# Reading a Nanobody Interface Through Its Substitutions

The target is a light-independent protochlorophyllide reductase subunit B-like C-terminal domain-containing protein from unclassified Candidatus Omnitrophota.

Target sequence: MDWEKSVEEKFKRLLEKVPVFLRGMAEEKVSRKAESLAGKEGRPQVTEKDMVDAFFAETPFGFHGPMKNDMKDLGIDYTKYGHVR

Starting nanobody: EVQLVESGGGLVQPGGSLTLSCAASGFTGSIPFMAWYRQAPGKKRELVAGIWDDGGTKYMDSVKGRFTISRDNAKNSVYLQMNSLRAEDTAVYYCAAVIIHNNRYFEYWGQGTLVTVSS

Predicted starting complex, target first:
């Protein structure tokens, strides 16, 4: 499934901040979830909302703090999509 | 300073059992993820099993049903129960942890403990 180009670049940047131990699992789980979210609505591309929702859905709660900081560092405002600061 | 100290390695016969332990100390914050990796001579280091602080686990396919990972959050320790050991399980086993402090990830490795499965 295609990703919006800017979203794919942000996804790669976020993955670079994930601990090396977990990066492969995070890439697999988050990408599958993001594509599932787009596919359920019949959309041809993964959007920033899909990617952000997928990270929140697939990231264990103990990692949400660092994940939110990583998103802020990259200029991704997850609160636009309903996620709590 | 953060230390991960492994113990429990040794020589065991095929079909035998061994329990590995690893204790984390000297850290500030939380440990959401702990794992065991192994590295056999001439091979890449590979994930054997991982465990999250909520009890979720992941195993490599070749050890499912034979190895059990567990953790004691009060002791900041992770354990690997290895049953039905085979020659191909021979490796240096490394404890790994992801620690979160000030909303940043920190990754740590232990020094490794040798497991030898031989007649």
């Amino acid at each position: 499934m295609d990703w919006e180009k800017s979203v794919e670049e942000k996804f790669k940047r976020l993955l670079e901040k994930v601990p090396v131990f977990l990066r492969g699992m995070a890439e697999e789980k988050v990408s599958r979830k993001a594509e599932s979210l787009a596919g359920k609505e019949g959309r041809p591309q993964v959007t920033e909302k899909d990617m952000v929702d997928a990270f929140f859905a697939e990231t264990p709660f103990g990692f949400h703090g660092p994940m939110k900081n990583d998103m802020k560092d990259l200029g991704i405002d997850y609160t636009k999509y309903g996620h709590v600061r | 300073e953060v230390q991960l100290v492994e113990s429990g390695g040794g020589l065991v016969q095929p079909g035998g059992s061994l329990t590995l332990s690893c204790a984390a100390s000297g850290f500030t914050g939380s440990i959401p993820f702990m794992a065991w990796y192994r590295q056999a001579p001439g091979k890449k280091r590979e994930l054997v099993a991982g465990i999250w602080d909520d009890g979720g686990t992941k195993y490599m396919d070749s050890v499912k049903g034979r190895f059990t990972i567990s953790r004691d959050n009060a002791k900041n320790s992770v354990y690997l129960q290895m049953n039905s050991l085979r020659a191909e399980d021979t490796a240096v086993y490394y404890c790994a942890a992801v620690i979160i402090h000030n909303n940043r990830y920190f990754e740590y490795w232990g020094q490794g403990t040798l497991v030898t499965v031989s007649s």

The site is largely hydrophobic. One stretch of the target supplies Pro19, Val20, Phe21, Leu22 and Met25, and another supplies Pro60, Gly62, Phe63, Gly65, Pro66 and Asn69. Pro19 and Pro60 lie in loops, the rest in helices.

Each mutant is built on, and compared with, the best design so far, called the template. Numbering is sequential along each chain. All structures and changes in binding here come from computation, not experiment.

## 1. Ala96Leu/Ile100Gln

Q: In the binder's CDR3 loop, Ala96 rests against target Phe21, and Ile100 against Phe63 and Pro66. What happens with leucine and glutamine?

A: The mutant is predicted to bind more weakly, and the template stays. No reliable pose emerges. Crowding at 96 or polarity at 100 could be responsible.

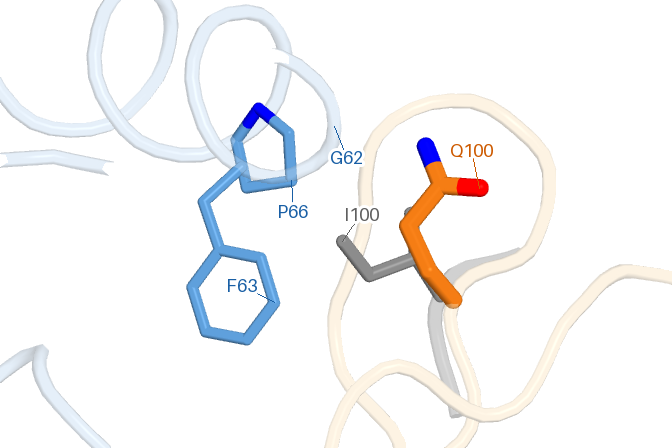
Ile100Gln, with the old side chain gray, the new one orange, and target Gly62, Phe63 and Pro66 blue. Throughout, dashed lines are the polar contacts of just the one model drawn; the description keeps to bonds found in a majority of the models.

## 2. Asn103Ser

Q: Asn103 in CDR3 touches target Gly65 and hydrogen-bonds through its backbone to Asn69. Does a shorter serine matter?

A: Predicted binding is about the same, so the template stands. Serine keeps both interactions, probably because neither needs the side-chain amide.

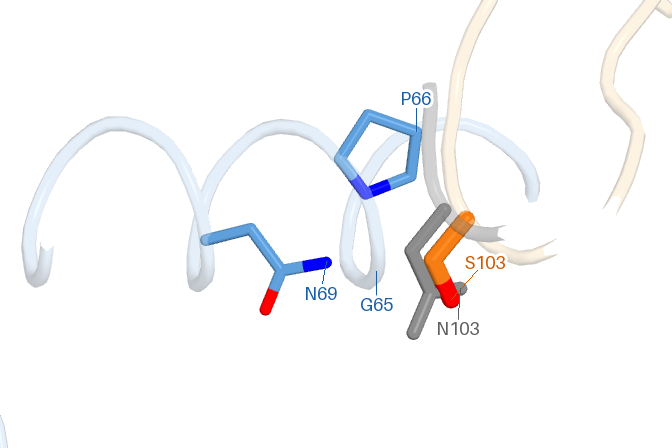
Asn103Ser beside target Gly65, Pro66 and Asn69.

## 3. Phe33Tyr/Trp52Phe

Q: Phe33 in CDR1 contacts target Leu22, while Trp52 in CDR2 covers Met25 and Pro60. What comes of exchanging both aromatics?

A: The pair is predicted to strengthen binding and enters the template. Tyr33 keeps its contact, and Phe52 adds target Leu22 and Phe63. Binder Tyr105 leaves Phe63 and hydrogen-bonds to the target backbone at Lys17 and Val18. The smaller ring at 52 may fit better, though either substitution could contribute.

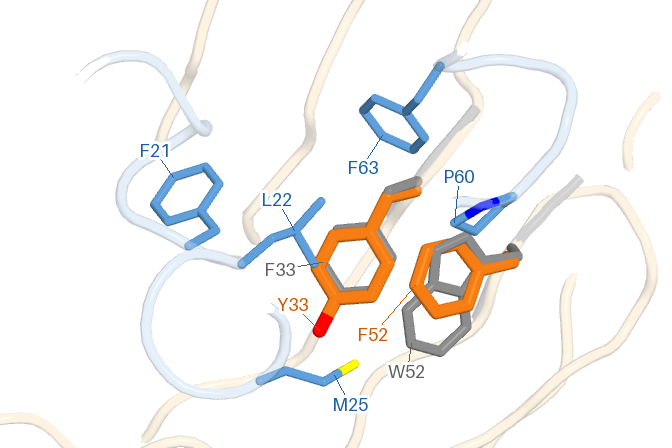
Phe33Tyr/Trp52Phe with target Phe21, Leu22, Met25, Pro60 and Phe63.

## 4. Ala97Ile

Q: Ala97 in CDR3 only grazes target Phe21. What does a branched isoleucine do?

A: It is predicted to weaken binding and is dropped. Ile97 still hardly reaches Phe21, but binder Tyr105 returns to target Phe63, losing its bonds to Lys17 and Val18. The bulk may act indirectly, by reshaping the loop.

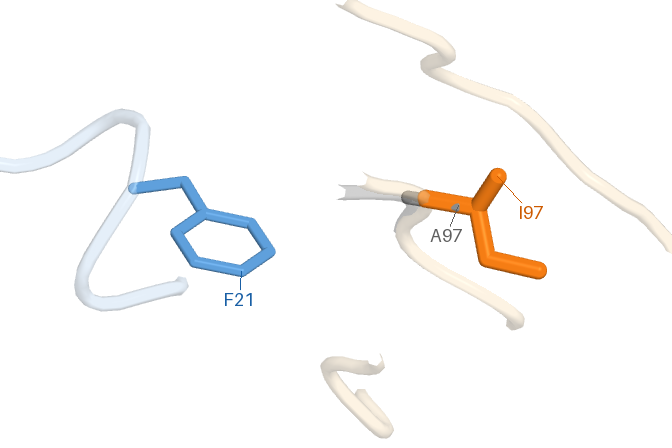
Ala97Ile near target Phe21.

## 5. Val98Asp/Arg104Val

Q: In CDR3, Val98 nestles among target Pro19, Phe21 and Phe63, while Arg104 brushes Pro66. How do aspartate and valine fare?

A: This mutant is predicted to bind far more weakly and is set aside. It cannot be placed with confidence. Burying a carboxylate among nonpolar rings is a likely cost, since it sheds water without gaining a partner, but losing the arginine may also matter.

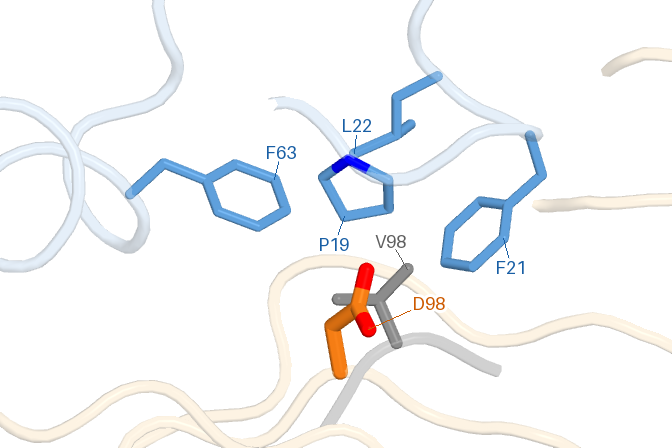
Val98Asp among target Pro19, Phe21, Leu22 and Phe63.

## 6. Phe52Tyr

Q: Phe52 in CDR2 meets target Leu22, Met25, Pro60 and Phe63. What difference does a hydroxyl make?

A: That addition is predicted to weaken binding, so phenylalanine stays. Tyr52 retains Pro60 and Phe63 but loses Leu22 and Met25. The ring probably shifts to keep its polar tip out of the hydrophobic patch.

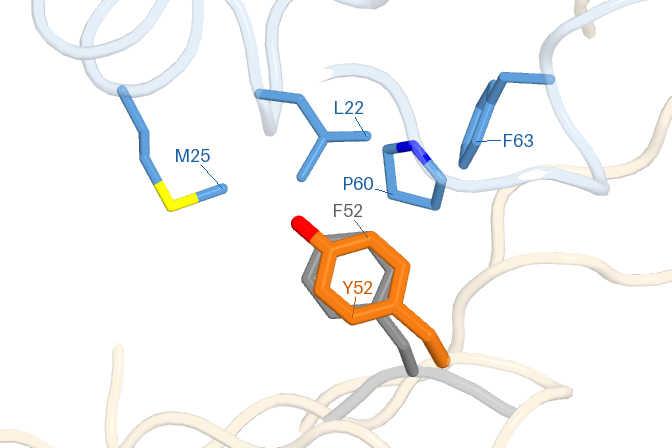
Phe52Tyr with target Leu22, Met25, Pro60 and Phe63.

## 7. Ala96Asp/Asn103His

Q: Ala96 and Asn103, both in CDR3, touch target Phe21 and Gly65 respectively. What if they become aspartate and histidine?

A: Binding is predicted to weaken greatly, and neither is kept. Without a dependable pose, the cause is uncertain, though a charge pressed against Phe21 is a plausible suspect.

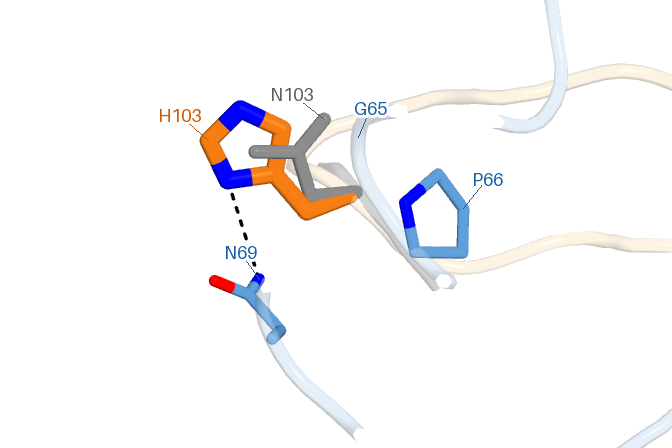
Asn103His beside target Gly65, Pro66 and Asn69.

## 8. Asn103Asp/Tyr105Thr

Q: In CDR3, Asn103 touches target Gly65. Tyr105 lies against target Lys17, Val18, Pro19 and Pro66, hydrogen-bonding to the first two and to Asp70. What follows with aspartate and threonine?

A: The mutant is predicted to bind more tightly and becomes the template. Asp103 stays on Gly65, and Thr105 contacts Pro19, Phe63 and Pro66. The tyrosine's hydrogen bonds disappear, as does one from binder Glu107 to target Phe21. Compact packing may outweigh those losses, but neither substitution is tested alone.

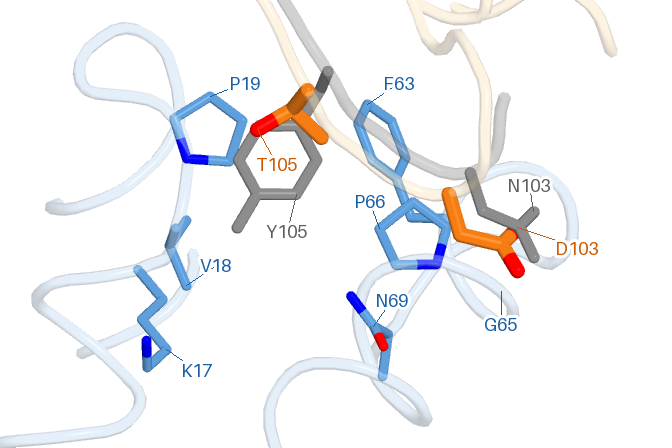
Asn103Asp/Tyr105Thr with target Lys17, Val18, Pro19, Phe63, Gly65 and Pro66.

## 9. Glu107Asn

Q: Glu107 in CDR3 runs along target Pro19, Val20 and Phe21, hydrogen-bonding to the Val20 backbone. How does a shorter, neutral asparagine compare?

A: Predicted binding hardly changes, and the template keeps glutamate. Asn107 touches only Phe21, suggesting that the hydrogen bond brings little net benefit.

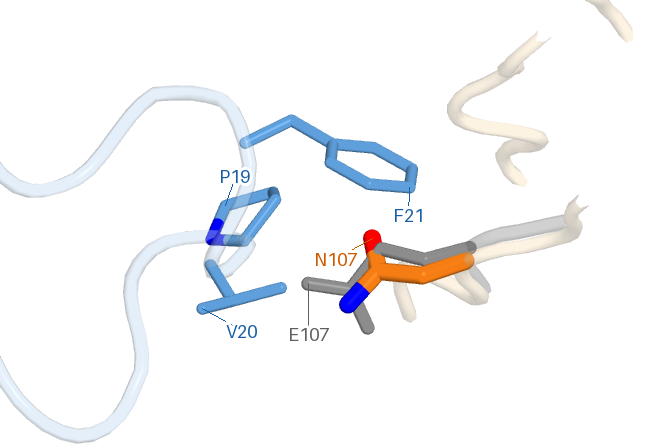
Glu107Asn alongside target Pro19, Val20 and Phe21.

## 10. Ala96Tyr

Q: Ala96 in CDR3 presents a methyl group to target Phe21. What about an aromatic ring?

A: Tyrosine is predicted to weaken binding, so alanine remains. Tyr96 still touches Phe21, but binder Phe52, Val98 and Thr105 lose target Leu22, Phe21 and Pro19 respectively. A large residue here probably props the surfaces apart.

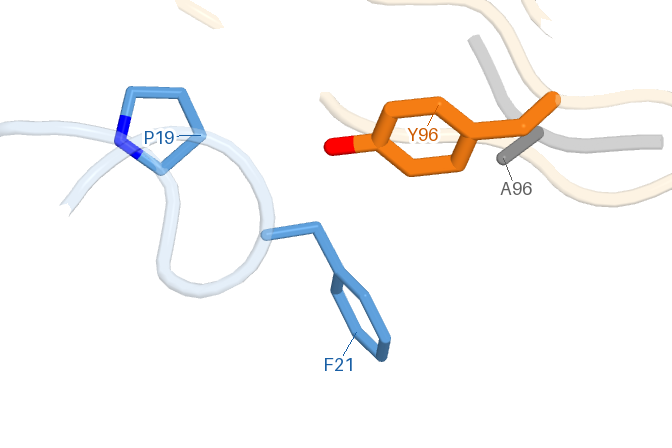
Ala96Tyr near target Pro19 and Phe21.

## 11. Tyr33Ile/Thr105Trp

Q: Tyr33 in CDR1 contacts target Phe21 and Leu22, and Thr105 in CDR3 contacts Pro19, Phe63 and Pro66. What if the first shrinks and the second grows?

A: The prediction is essentially level, leaving the template unchanged. Ile33 adds target Phe63, and Trp105 adds Leu22 and a hydrogen bond to Asp70. Binder Ala35 and Tyr37 gain contacts, while Phe52 loses target Met25 and Pro60, and Ala96 loses Phe21. Gains and losses may cancel.

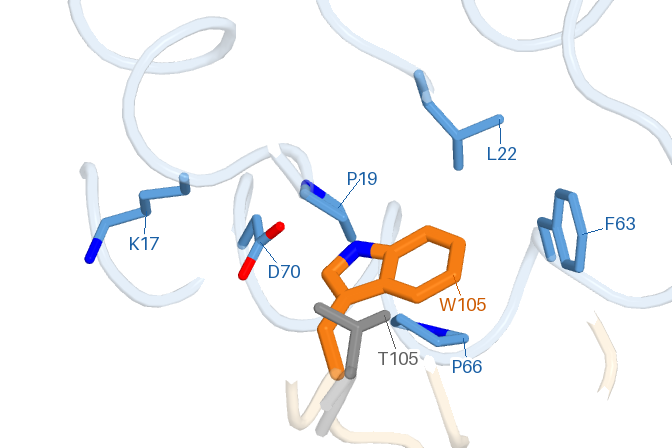
Thr105Trp with target Pro19, Leu22, Phe63, Pro66 and Asp70.

## 12. Pro32Gly

Q: Pro32 in CDR1 leans on target Phe63. What happens when glycine replaces its rigid ring?

A: The nanobody is predicted to bind more tightly, and Gly32 joins the template. It scarcely reaches Phe63, so contacts do not explain the gain. A freer backbone might help neighbouring residues settle.

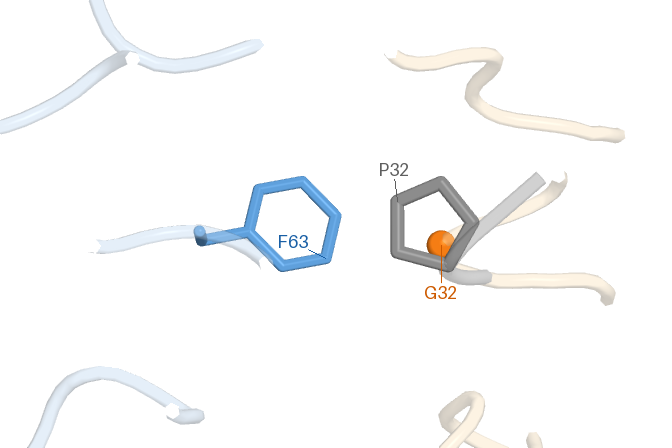
Pro32Gly beside target Phe63.

## 13. Tyr33Met/Ile100Phe

Q: Tyr33 in CDR1 now touches target Leu22 and Phe63, and Ile100 in CDR3 touches Phe63 and Pro66. How do differently shaped hydrophobic residues fare?

A: They are predicted to weaken binding sharply and are discarded. Met33 trades Phe63 for Phe21, and Phe100 trades Pro66 for Gly62. Binder Phe52, Thr105 and Glu107 also lose contacts, suggesting that shape matters as well as hydrophobicity.

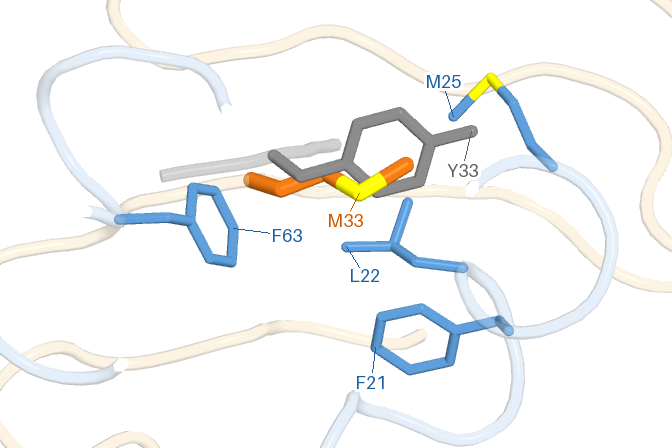
Tyr33Met with target Phe21, Leu22, Met25 and Phe63.

## 14. Ile100Val/Thr105Tyr

Q: In CDR3, Ile100 and Thr105 share target Phe63 and Pro66, and Thr105 also meets Pro19. What do valine and tyrosine change?

A: The mutant is predicted to bind more weakly, so the template holds. Both positions keep their partners, leaving the decline unexplained by contacts.

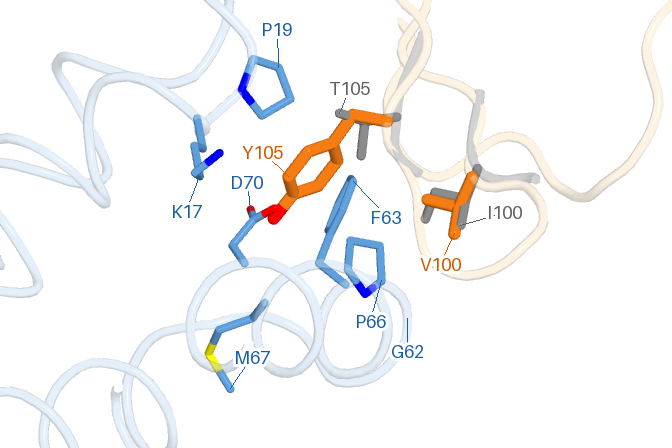
Ile100Val/Thr105Tyr near target Pro19, Phe63 and Pro66.

## 15. Tyr33Glu/Tyr108Val

Q: Tyr33 in CDR1 sits against target Leu22 and Phe63, while Tyr108 in CDR3 skims Phe21. What is the effect of glutamate and valine?

A: Much weaker binding is predicted, and neither is adopted. No trustworthy pose is available. Charge beside Leu22 and Phe63 is probably costly, although Tyr108 might also support its own loop.

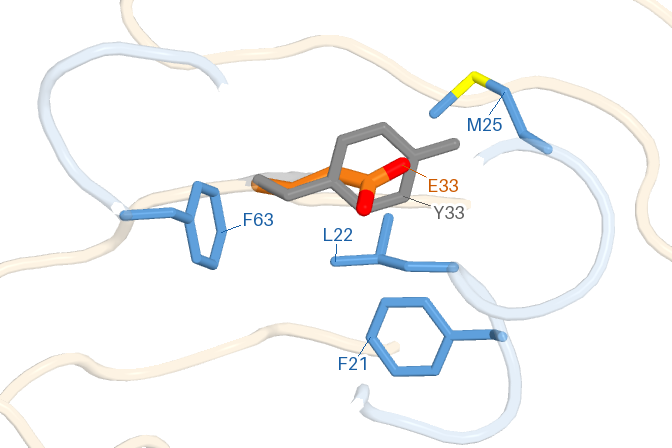
Tyr33Glu with target Phe21, Leu22, Met25 and Phe63.

## 16. Thr105Tyr/Glu107Asp

Q: In CDR3, Thr105 contacts target Pro19, Phe63 and Pro66, while Glu107 touches Pro19 and Phe21 and bonds to the Val20 backbone. How do tyrosine and aspartate compare?

A: Together they are predicted to weaken binding severely, and the template stays. The packing partners persist, but Asp107 lacks the hydrogen bond. Asparagine loses that bond without evident cost in mutant 9, so its absence alone is an unconvincing explanation.

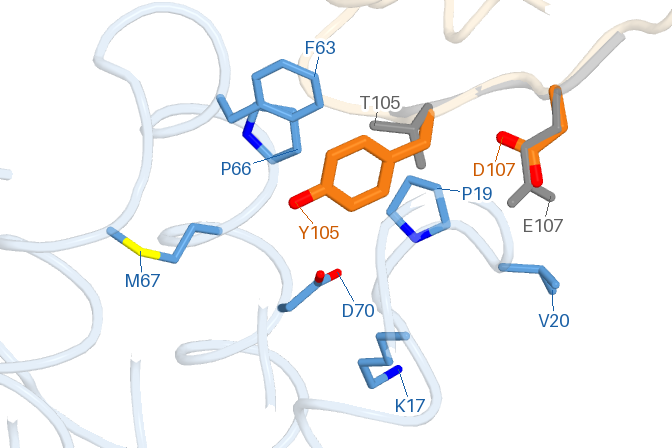
Thr105Tyr/Glu107Asp near target Pro19, Val20, Phe63 and Pro66.

## What the target asks of a binder

The best design is mutant 12, carrying Pro32Gly/Phe33Tyr/Trp52Phe/Asn103Asp/Tyr105Thr. It is predicted to bind far more tightly than the starting nanobody, with moderate confidence in the modelled interface.

Final sequence: EVQLVESGGGLVQPGGSLTLSCAASGFTGSIGYMAWYRQAPGKKRELVAGIFDDGGTKYMDSVKGRFTISRDNAKNSVYLQMNSLRAEDTAVYYCAAVIIHNDRTFEYWGQGTLVTVSS

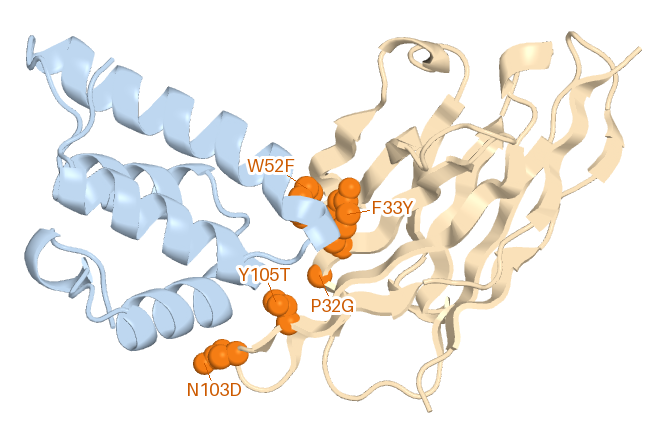
The final complex, target pale blue and binder pale orange, with side chains that differ from the start as orange spheres.

The predictions favor close, largely nonpolar packing around target Phe21 and Phe63. Binder Ala96, Val98 and Glu107 surround Phe21 with framework Tyr37 and Trp109, while Tyr33, Phe52, Val98, Ile100 and Thr105 gather around Phe63.

Single substitutions support glycine at binder position 32, phenylalanine over tyrosine at 52, and small residues at 96 and 97. Paired substitutions suggest, less firmly, an uncharged, largely hydrophobic residue at 33, valine at 98, isoleucine at 100 and threonine over tyrosine at 105. Positions 103 and 107 tolerate some polar alternatives.

The predictions disfavor extra bulk at 96 and 97, and every mutant that places an acid at 33, 96 or 98, facing the target's hydrophobic surface.